# Nanobody substitutions against a Legionella HTH merR-type domain-containing protein

Target sequence, possibly one domain of the protein: MSDKKTGTMECEQLFSLSLQEISHSFGVTRETIIEIVQEGIVTVSRNESNEWLFDDEALRRIRTVIRLNQDLGVNLAGAGLVLDLLAEIDQLRGLLYSQKL

Starting nanobody (VHH): QVQLVESGGGLVQPGGSLRLSCAASGFSAEGYLVLKMGWFRQAPGQGLEAVAAISWSIGSTYYADSVKGRFTISRDNSKNTLYLQMNSLRAEDTAVYYCAALAMPLTPNGEVFKYWGQGTLVTVSS

A model of the two together, with the target as the first chain:
């Protein structure tokens, strides 16, 4: 029971970004990122200090939301809907491929 | 093309020091935003362990508890090079050390990628 998942968890934490890192990398305020999380657009994990960590999926969704908001004027609720619909389209395309259509 | 190349590994006695380097190339030319870079290691028969990382945007550093106070991660943006200064080395630091980068394309909805170097062996032995 000695040495299995500890390294994996640390790797995920080191390849996840904090709120401040996302704010700087994407050029948006911390408040904007917090609003995106509060709208339920992304799921975040927490480190041992209870700080939010954002994984690859969260980064991708946040980047898309920011572009929809800034480029098209879509509010956060609308951006969330767009992301949900895009995910559903991907799922349907996957089903189509598995049926060899 | 995107490439990470490690160097600086070798054999060292306990208590000794080594400095690892990781030369990064191709990220800007291929349209990638580097978000974070770090060092990972894998000892024989063990899983991959995160050692240290540095945020590319703000320079914040992160260390595994096992190396805090002994290792220092740093970067030189003018050379696109990541460093790991390893002091007070111990037998349990023996591992292959990998440089890694977290990056994403500048385009919307692009995938996040993890790039890895080939690794450099560090052996701490009397």
């Amino acid at each position: 029971m000695s040495d299995k998942k500890t390294g994996t968890m640390e790797c995920e934490q080191l390849f996840s970004l904090s709120l401040q890192e996302i704010s700087h990398s994407f050029g948006v305020t911390r408040e904007t990122i917090i609003e995106i999380v509060q709208e339920g657009i992304v799921t975040v994990s927490r480190n041992e200090s209870n700080e939010w960590l954002f994984d690859d999926e969260a980064l991708r969704r946040i980047r898309t939301v920011i572009r929809l908001n800034q480029d098209l004027g879509v509010n956060l609720a609308g951006a969330g809907l767009v992301l949900d619909l895009l995910a559903e389209i991907d799922q349907l395309r996957g089903l189509l491929y598995s049926q060899k259509l | 093309q995107v490439q990470l190349v490690e160097s600086g590994g070798g054999l060292v006695q306990p208590g000794g020091s080594l400095r690892l380097s990781c030369a990064a190339s191709g990220f800007s030319a291929e349209g990638y935003l580097v978000l974070k870079m770090g060092w990972f290691r894998q000892a024989p028969g063990q899983g991959l362990e995160a050692v240290a990382a540095i945020s590319w945007s703000i320079g914040s550093t992160y260390y595994a508890d096992s190396v805090k106070g002994r290792f220092t991660i740093s970067r030189d943006n003018s050379k696109n090079t990541l460093y790991l200064q390893m002091n007070s080395l111990r037998a349990e630091d023996t591992a292959v050390y990998y440089c890694a980068a977290l990056a994403m394309p500048l385009t919307p909805n692009g995938e996040v990628f993890k790039y890895w170097g080939q690794g450099t062996l560090v052996t701490v032995s009397s």

The site was mostly helical. Target L14 and F15 offered a hydrophobic patch to the binder's framework and loops, Q20 to S25 faced CDR2, and F26 and the stretch from D56 to R67 met CDR3. Numbering is sequential along each chain and follows no antibody scheme.

All structures and binding effects were computed rather than measured.

## CDR3 and its neighbouring loops

Trial 1. After K114D in the binder's CDR3, the predicted interface was far less stable. The lysine had rested against target F15, and the variant could not be placed reliably. A negative charge here may have been repelled by nearby target D56.

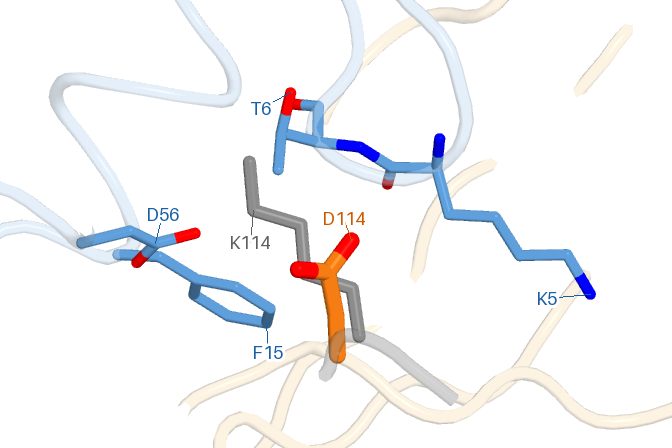
Binder K114D, with the old side chain gray, the new one orange and target K5, T6, F15 and D56 blue. Here and below, any dashes link polar atoms that lie close in one sampled model; the discussion ignores those that don't recur across predictions.

Trial 2. K114I was expected to lower affinity sharply. No dependable binding arrangement emerged. Isoleucine is hydrophobic and could in principle suit target F15, so the result suggested that lysine's reach or positive charge mattered.

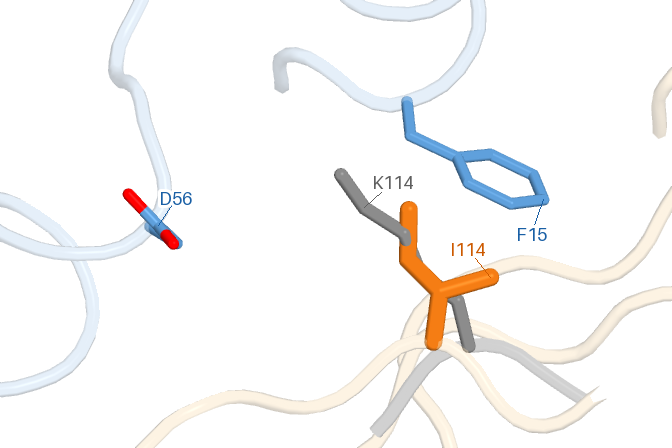
Binder K114I with target F15 and D56.

Trial 3. Given I58G in CDR2 and N109S in CDR3, the model expected diminished binding. Binder I58 had lain against target Q20, E21 and H24, while N109 had hydrogen-bonded to target T64. Trimming these side chains could have cost either interaction, but the new complex was too uncertain to tell.

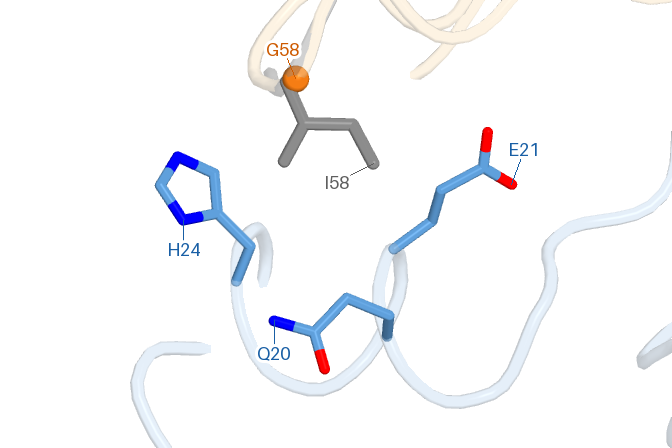
Binder I58G with target Q20, E21 and H24.

Trial 4. In silico, K36M in CDR1 with V112H in CDR3 lowered affinity. Binder K36 had hydrogen-bonded to the backbone of target L14 and S16 and formed a salt bridge with E21, while binder V112 had touched target D56. Methionine cannot replace those polar bonds, although the variant had no reliable placement and neither substitution was tested alone.

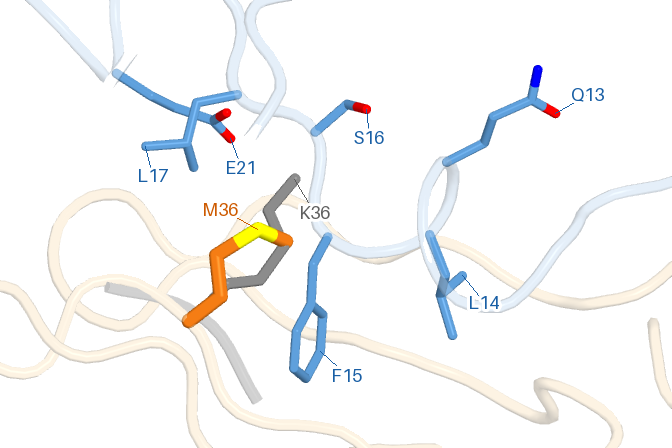
Binder K36M with target L14, S16, E21 and their neighbours.

Trial 5. The modelled interface after L102V and M104Q, both in CDR3, was far less stable. Binder L102 had contacted target F15, and M104 had lain against target F26 and R63. No convincing complex was found. Shortening one side chain and making the other polar may together have weakened hydrophobic packing.

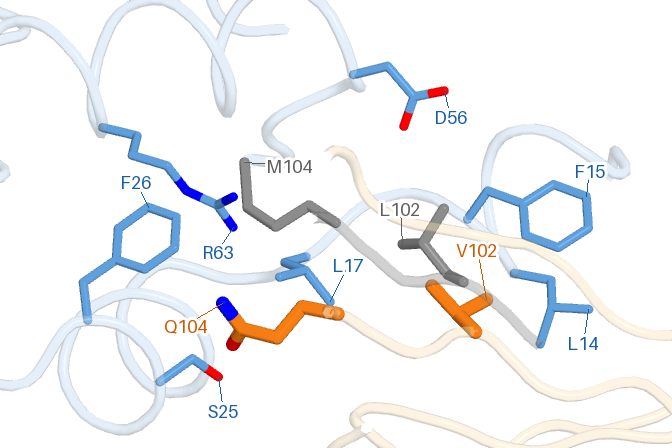
Binder L102V and M104Q with target residues including F15, F26 and R63.

## CDR3 along the arginine-rich helix

Trial 6. P105R was expected to leave affinity about the same. The proline had only grazed target R63, and the arginine found no lasting partner. Binder M104 gained contact with target L59, but Y62 lost target L14 and the L106 backbone lost its hydrogen bond to target R63. The substitution was not kept.

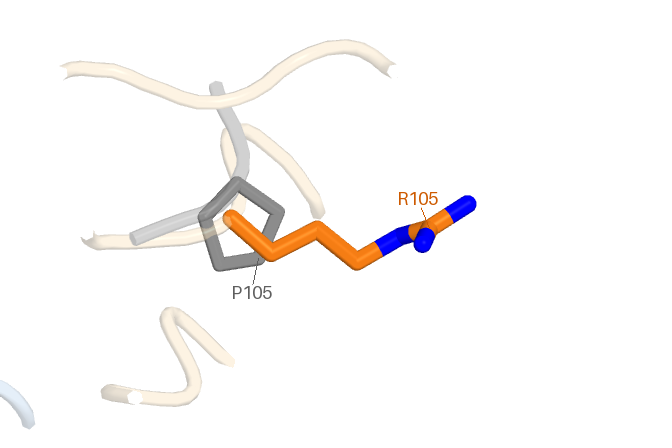
Binder P105R, with no target residue near enough to draw.

Trial 7. Given T107W, the model expected essentially unaltered binding. Threonine had brushed target R63, whereas tryptophan reached R67 and D71. Binder P108 meanwhile lost its own contact with R67, so the ring may simply have traded one interaction for another. The starting design remained the best design so far.

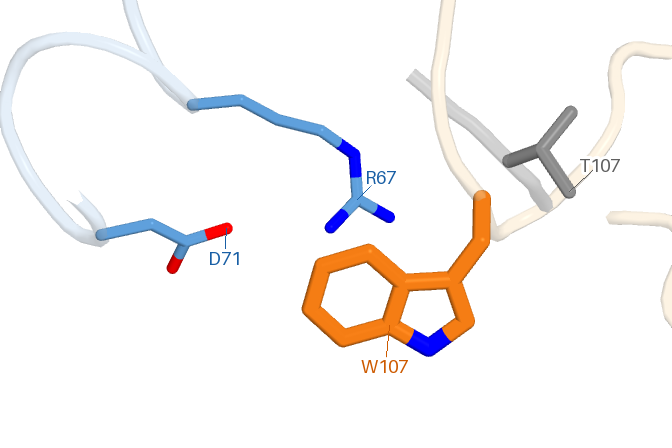
Binder T107W with target R67 and D71.

Trial 8. In silico, G110Y with K114R raised affinity. Glycine had scarcely reached target R60, while tyrosine lay along R63, T64 and R67, where its ring suited the long arginine side chains. Binder R114 kept the contact with target F15 and added a salt bridge to D56. Elsewhere, binder M104 gained target L59, while L106 lost its bond to target R63 and P108 its contact with target R67. Either substitution could have driven the gain, and both were carried forward.

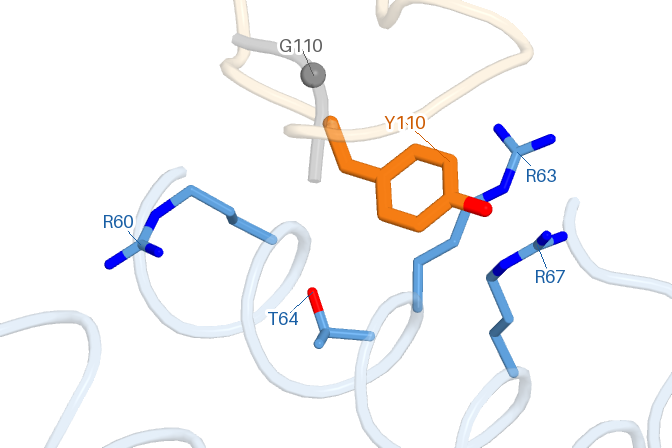
Binder G110Y with target R60, R63, T64 and R67.

## CDR2 and CDR1 beside target E21 to F26

Trial 9. After S55A in CDR2, the predicted interface was more stable. Both side chains sat against target E21. Binder Y110 gained contact with target R60, while S57 lost its hydrogen bond to target S25 and I58 its contact with target E21. These shifts did not clearly explain the gain, though a smaller side chain may have fitted more easily. A55 joined the best design so far.

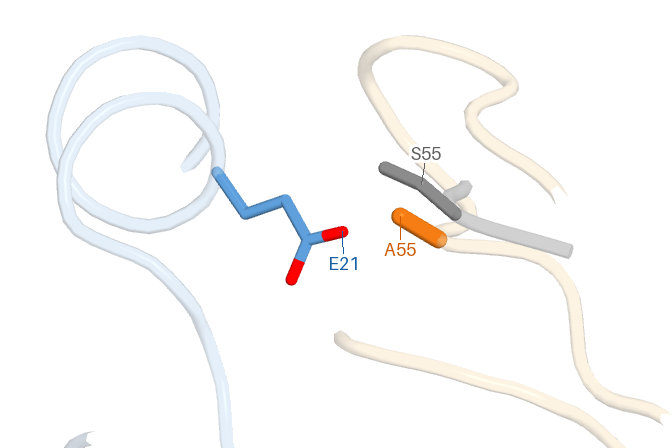
Binder S55A with target E21.

Trial 10. L33Y in CDR1 was expected to lower affinity. Leucine had leaned on target F26, whereas tyrosine met S25 and hydrogen-bonded to its backbone. Binder S57 also lost contact with S25. The new polar bond apparently did not repay the lost packing.

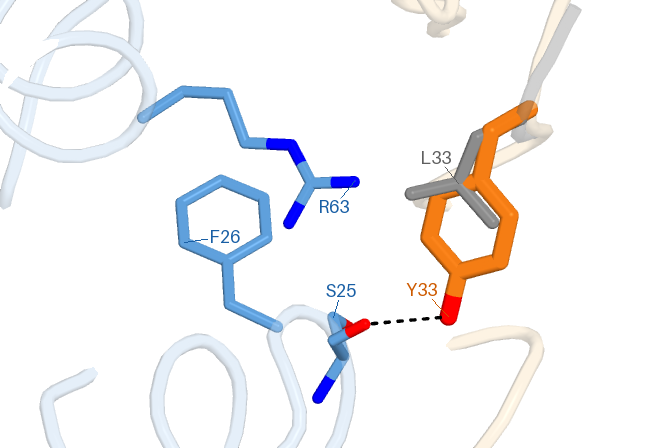
Binder L33Y with target S25, F26 and R63.

## CDR3 between target F26 and R67

Trial 11. Given N109S alone, the model expected greatly diminished binding. In this background, neither asparagine nor serine held a steady contact with the target. Binder K36 lost its packing against target F15 and Y110 lost target R60, while A50 gained target M9 and I58 regained target E21. The contacts left the size of the loss unexplained, although an effect on loop shape was possible.

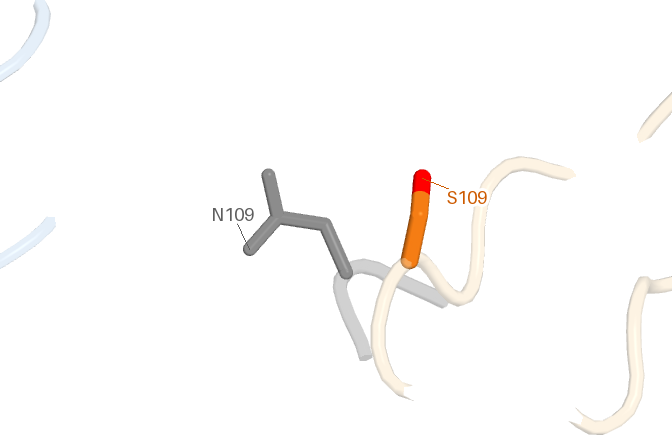
Binder N109S, with no target residue near enough to draw.

Trial 12. In silico, M104W with Y110Q lowered affinity sharply. Methionine had fitted among target F26, L59 and R63, and tyrosine had covered target R60, R63, T64 and R67, hydrogen-bonding to the last. The variant's placement was uncertain. Crowding at 104, loss of the ring at 110, or both could have been responsible.

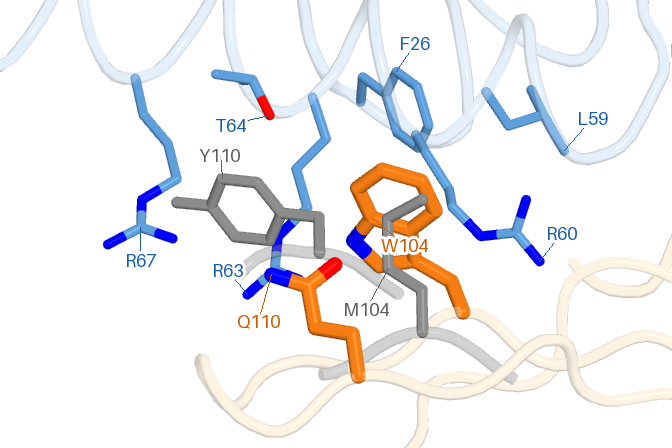
Binder M104W and Y110Q with target F26, L59, R60, R63, T64 and R67.

Trial 13. The modelled interface after M104I and R114Y was far less stable. Isoleucine kept target F26 and R63 but missed L59. Tyrosine touched target C11, F15 and D56, replacing the salt bridge to D56 with a hydrogen bond. Among other shifts, binder L33 lost target F26 and Y110 lost target R63, which now bonded to the binder's P105 backbone. Poorer packing and the missing charge were both plausible causes.

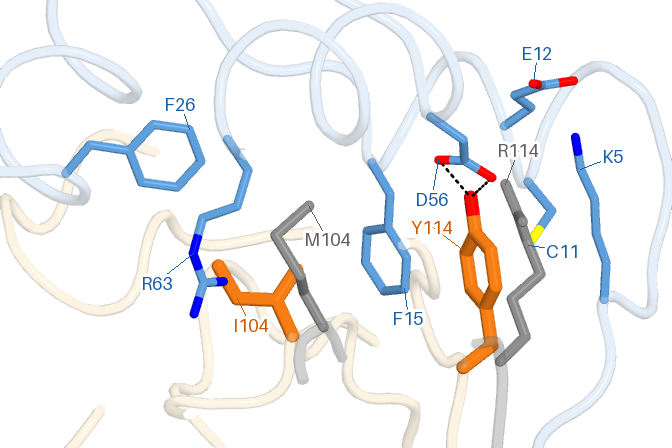
Binder M104I and R114Y with target residues including C11, F15, F26, D56 and R63.

Trial 14. M104I alone was expected to lower affinity greatly. Again the isoleucine missed target L59, and binder L33 lost target F26. Binder E49 also came close to the like-charged target E10. Hydrophobicity at 104 thus seemed insufficient: methionine's long, flexible chain probably reached where a shorter, branched one could not.

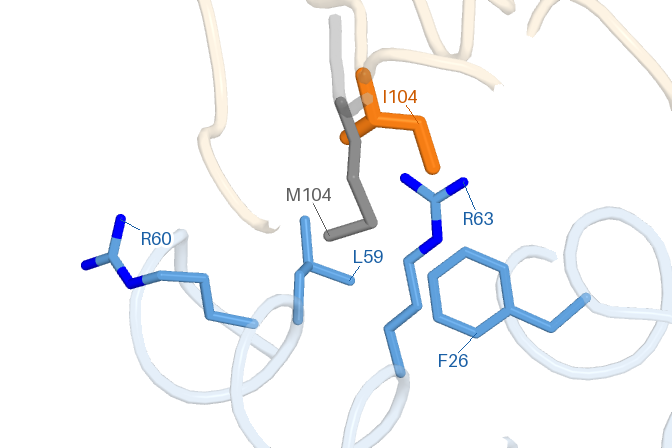
Binder M104I with target F26, L59, R60 and R63.

## The loops near target D56 and E21

Trial 15. Given F113H in CDR3, the model expected improved binding. Neither ring made a persistent contact with the target, so the contacts offered no explanation. The effect may have been indirect, since the residue lay between binder V112 and R114, both of which met target D56. H113 was carried forward.

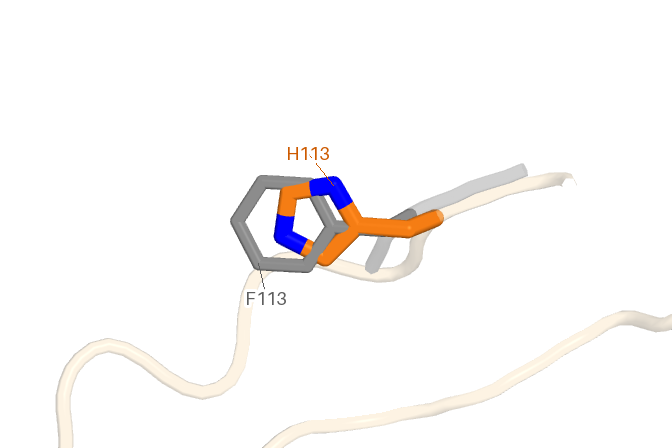
Binder F113H, with no target residue near enough to draw.

Trial 16. In silico, V112M lowered affinity. Methionine touched target D56 and L59 just as valine had, but binder A50 lost target C11 and Y110 lost its packing against target R67. The longer side chain found no new partner and may have nudged the binder out of position.

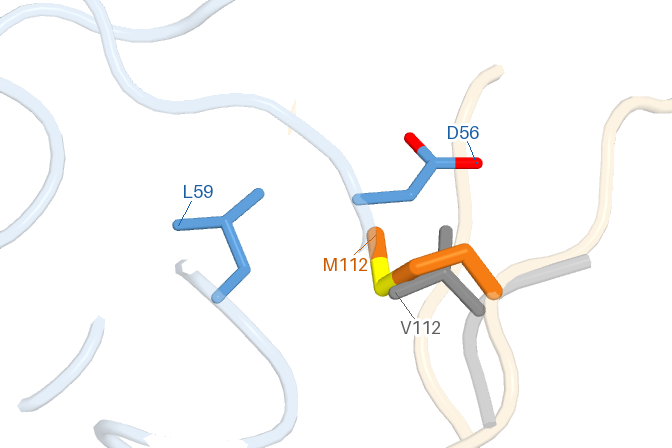
Binder V112M with target D56 and L59.

Trial 17. After A55N in CDR2, the predicted interface was less stable. Asparagine still met target E21, but binder L33 lost target F26 and K36 lost its packing against target L14. With alanine favored over both serine and asparagine, this position appeared to suit a small, nonpolar side chain.

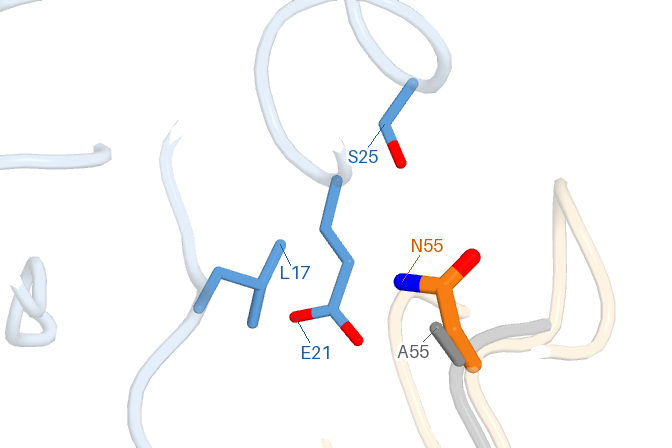
Binder A55N with target L17, E21 and S25.

## The whole interface

The overall best design carried S55A, G110Y, F113H and K114R. Its interface was modelled with confidence, and it was predicted to bind far better than the starting nanobody.

Final sequence: QVQLVESGGGLVQPGGSLRLSCAASGFSAEGYLVLKMGWFRQAPGQGLEAVAAIAWSIGSTYYADSVKGRFTISRDNSKNTLYLQMNSLRAEDTAVYYCAALAMPLTPNYEVHRYWGQGTLVTVSS

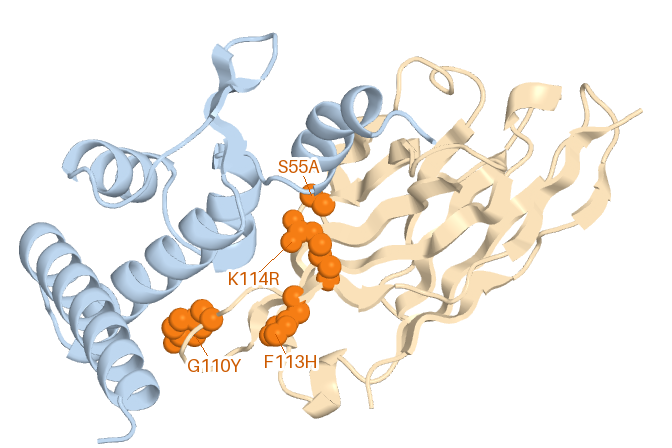
The final complex, with the target pale blue, the binder pale orange and side chains that differ from the start as orange spheres.

The predictions favored a binder that covered target L14 and F15 with nonpolar side chains (F40, A50, A53, A100 and L102). Binder K36 bonded to the adjacent target backbone and paired with target E21, which also took hydrogen bonds from binder S60 and Y62. In CDR3 they favored a flexible methionine at 104 reaching target F26, L59 and R63, and a compact valine at 112. Tyrosine at 110 along the arginine-rich helix and arginine at 114 beside target D56 were favored as a pair. Leucine suited binder position 33 and alanine position 55, while N109 and H113 were preferred despite lacking steady target contacts.

The predictions argued against an acidic or uncharged residue at 114, a short, branched one at 104, and extra bulk at 33, 55 or 112. A new contact did not by itself improve predicted binding when existing ones were lost in exchange.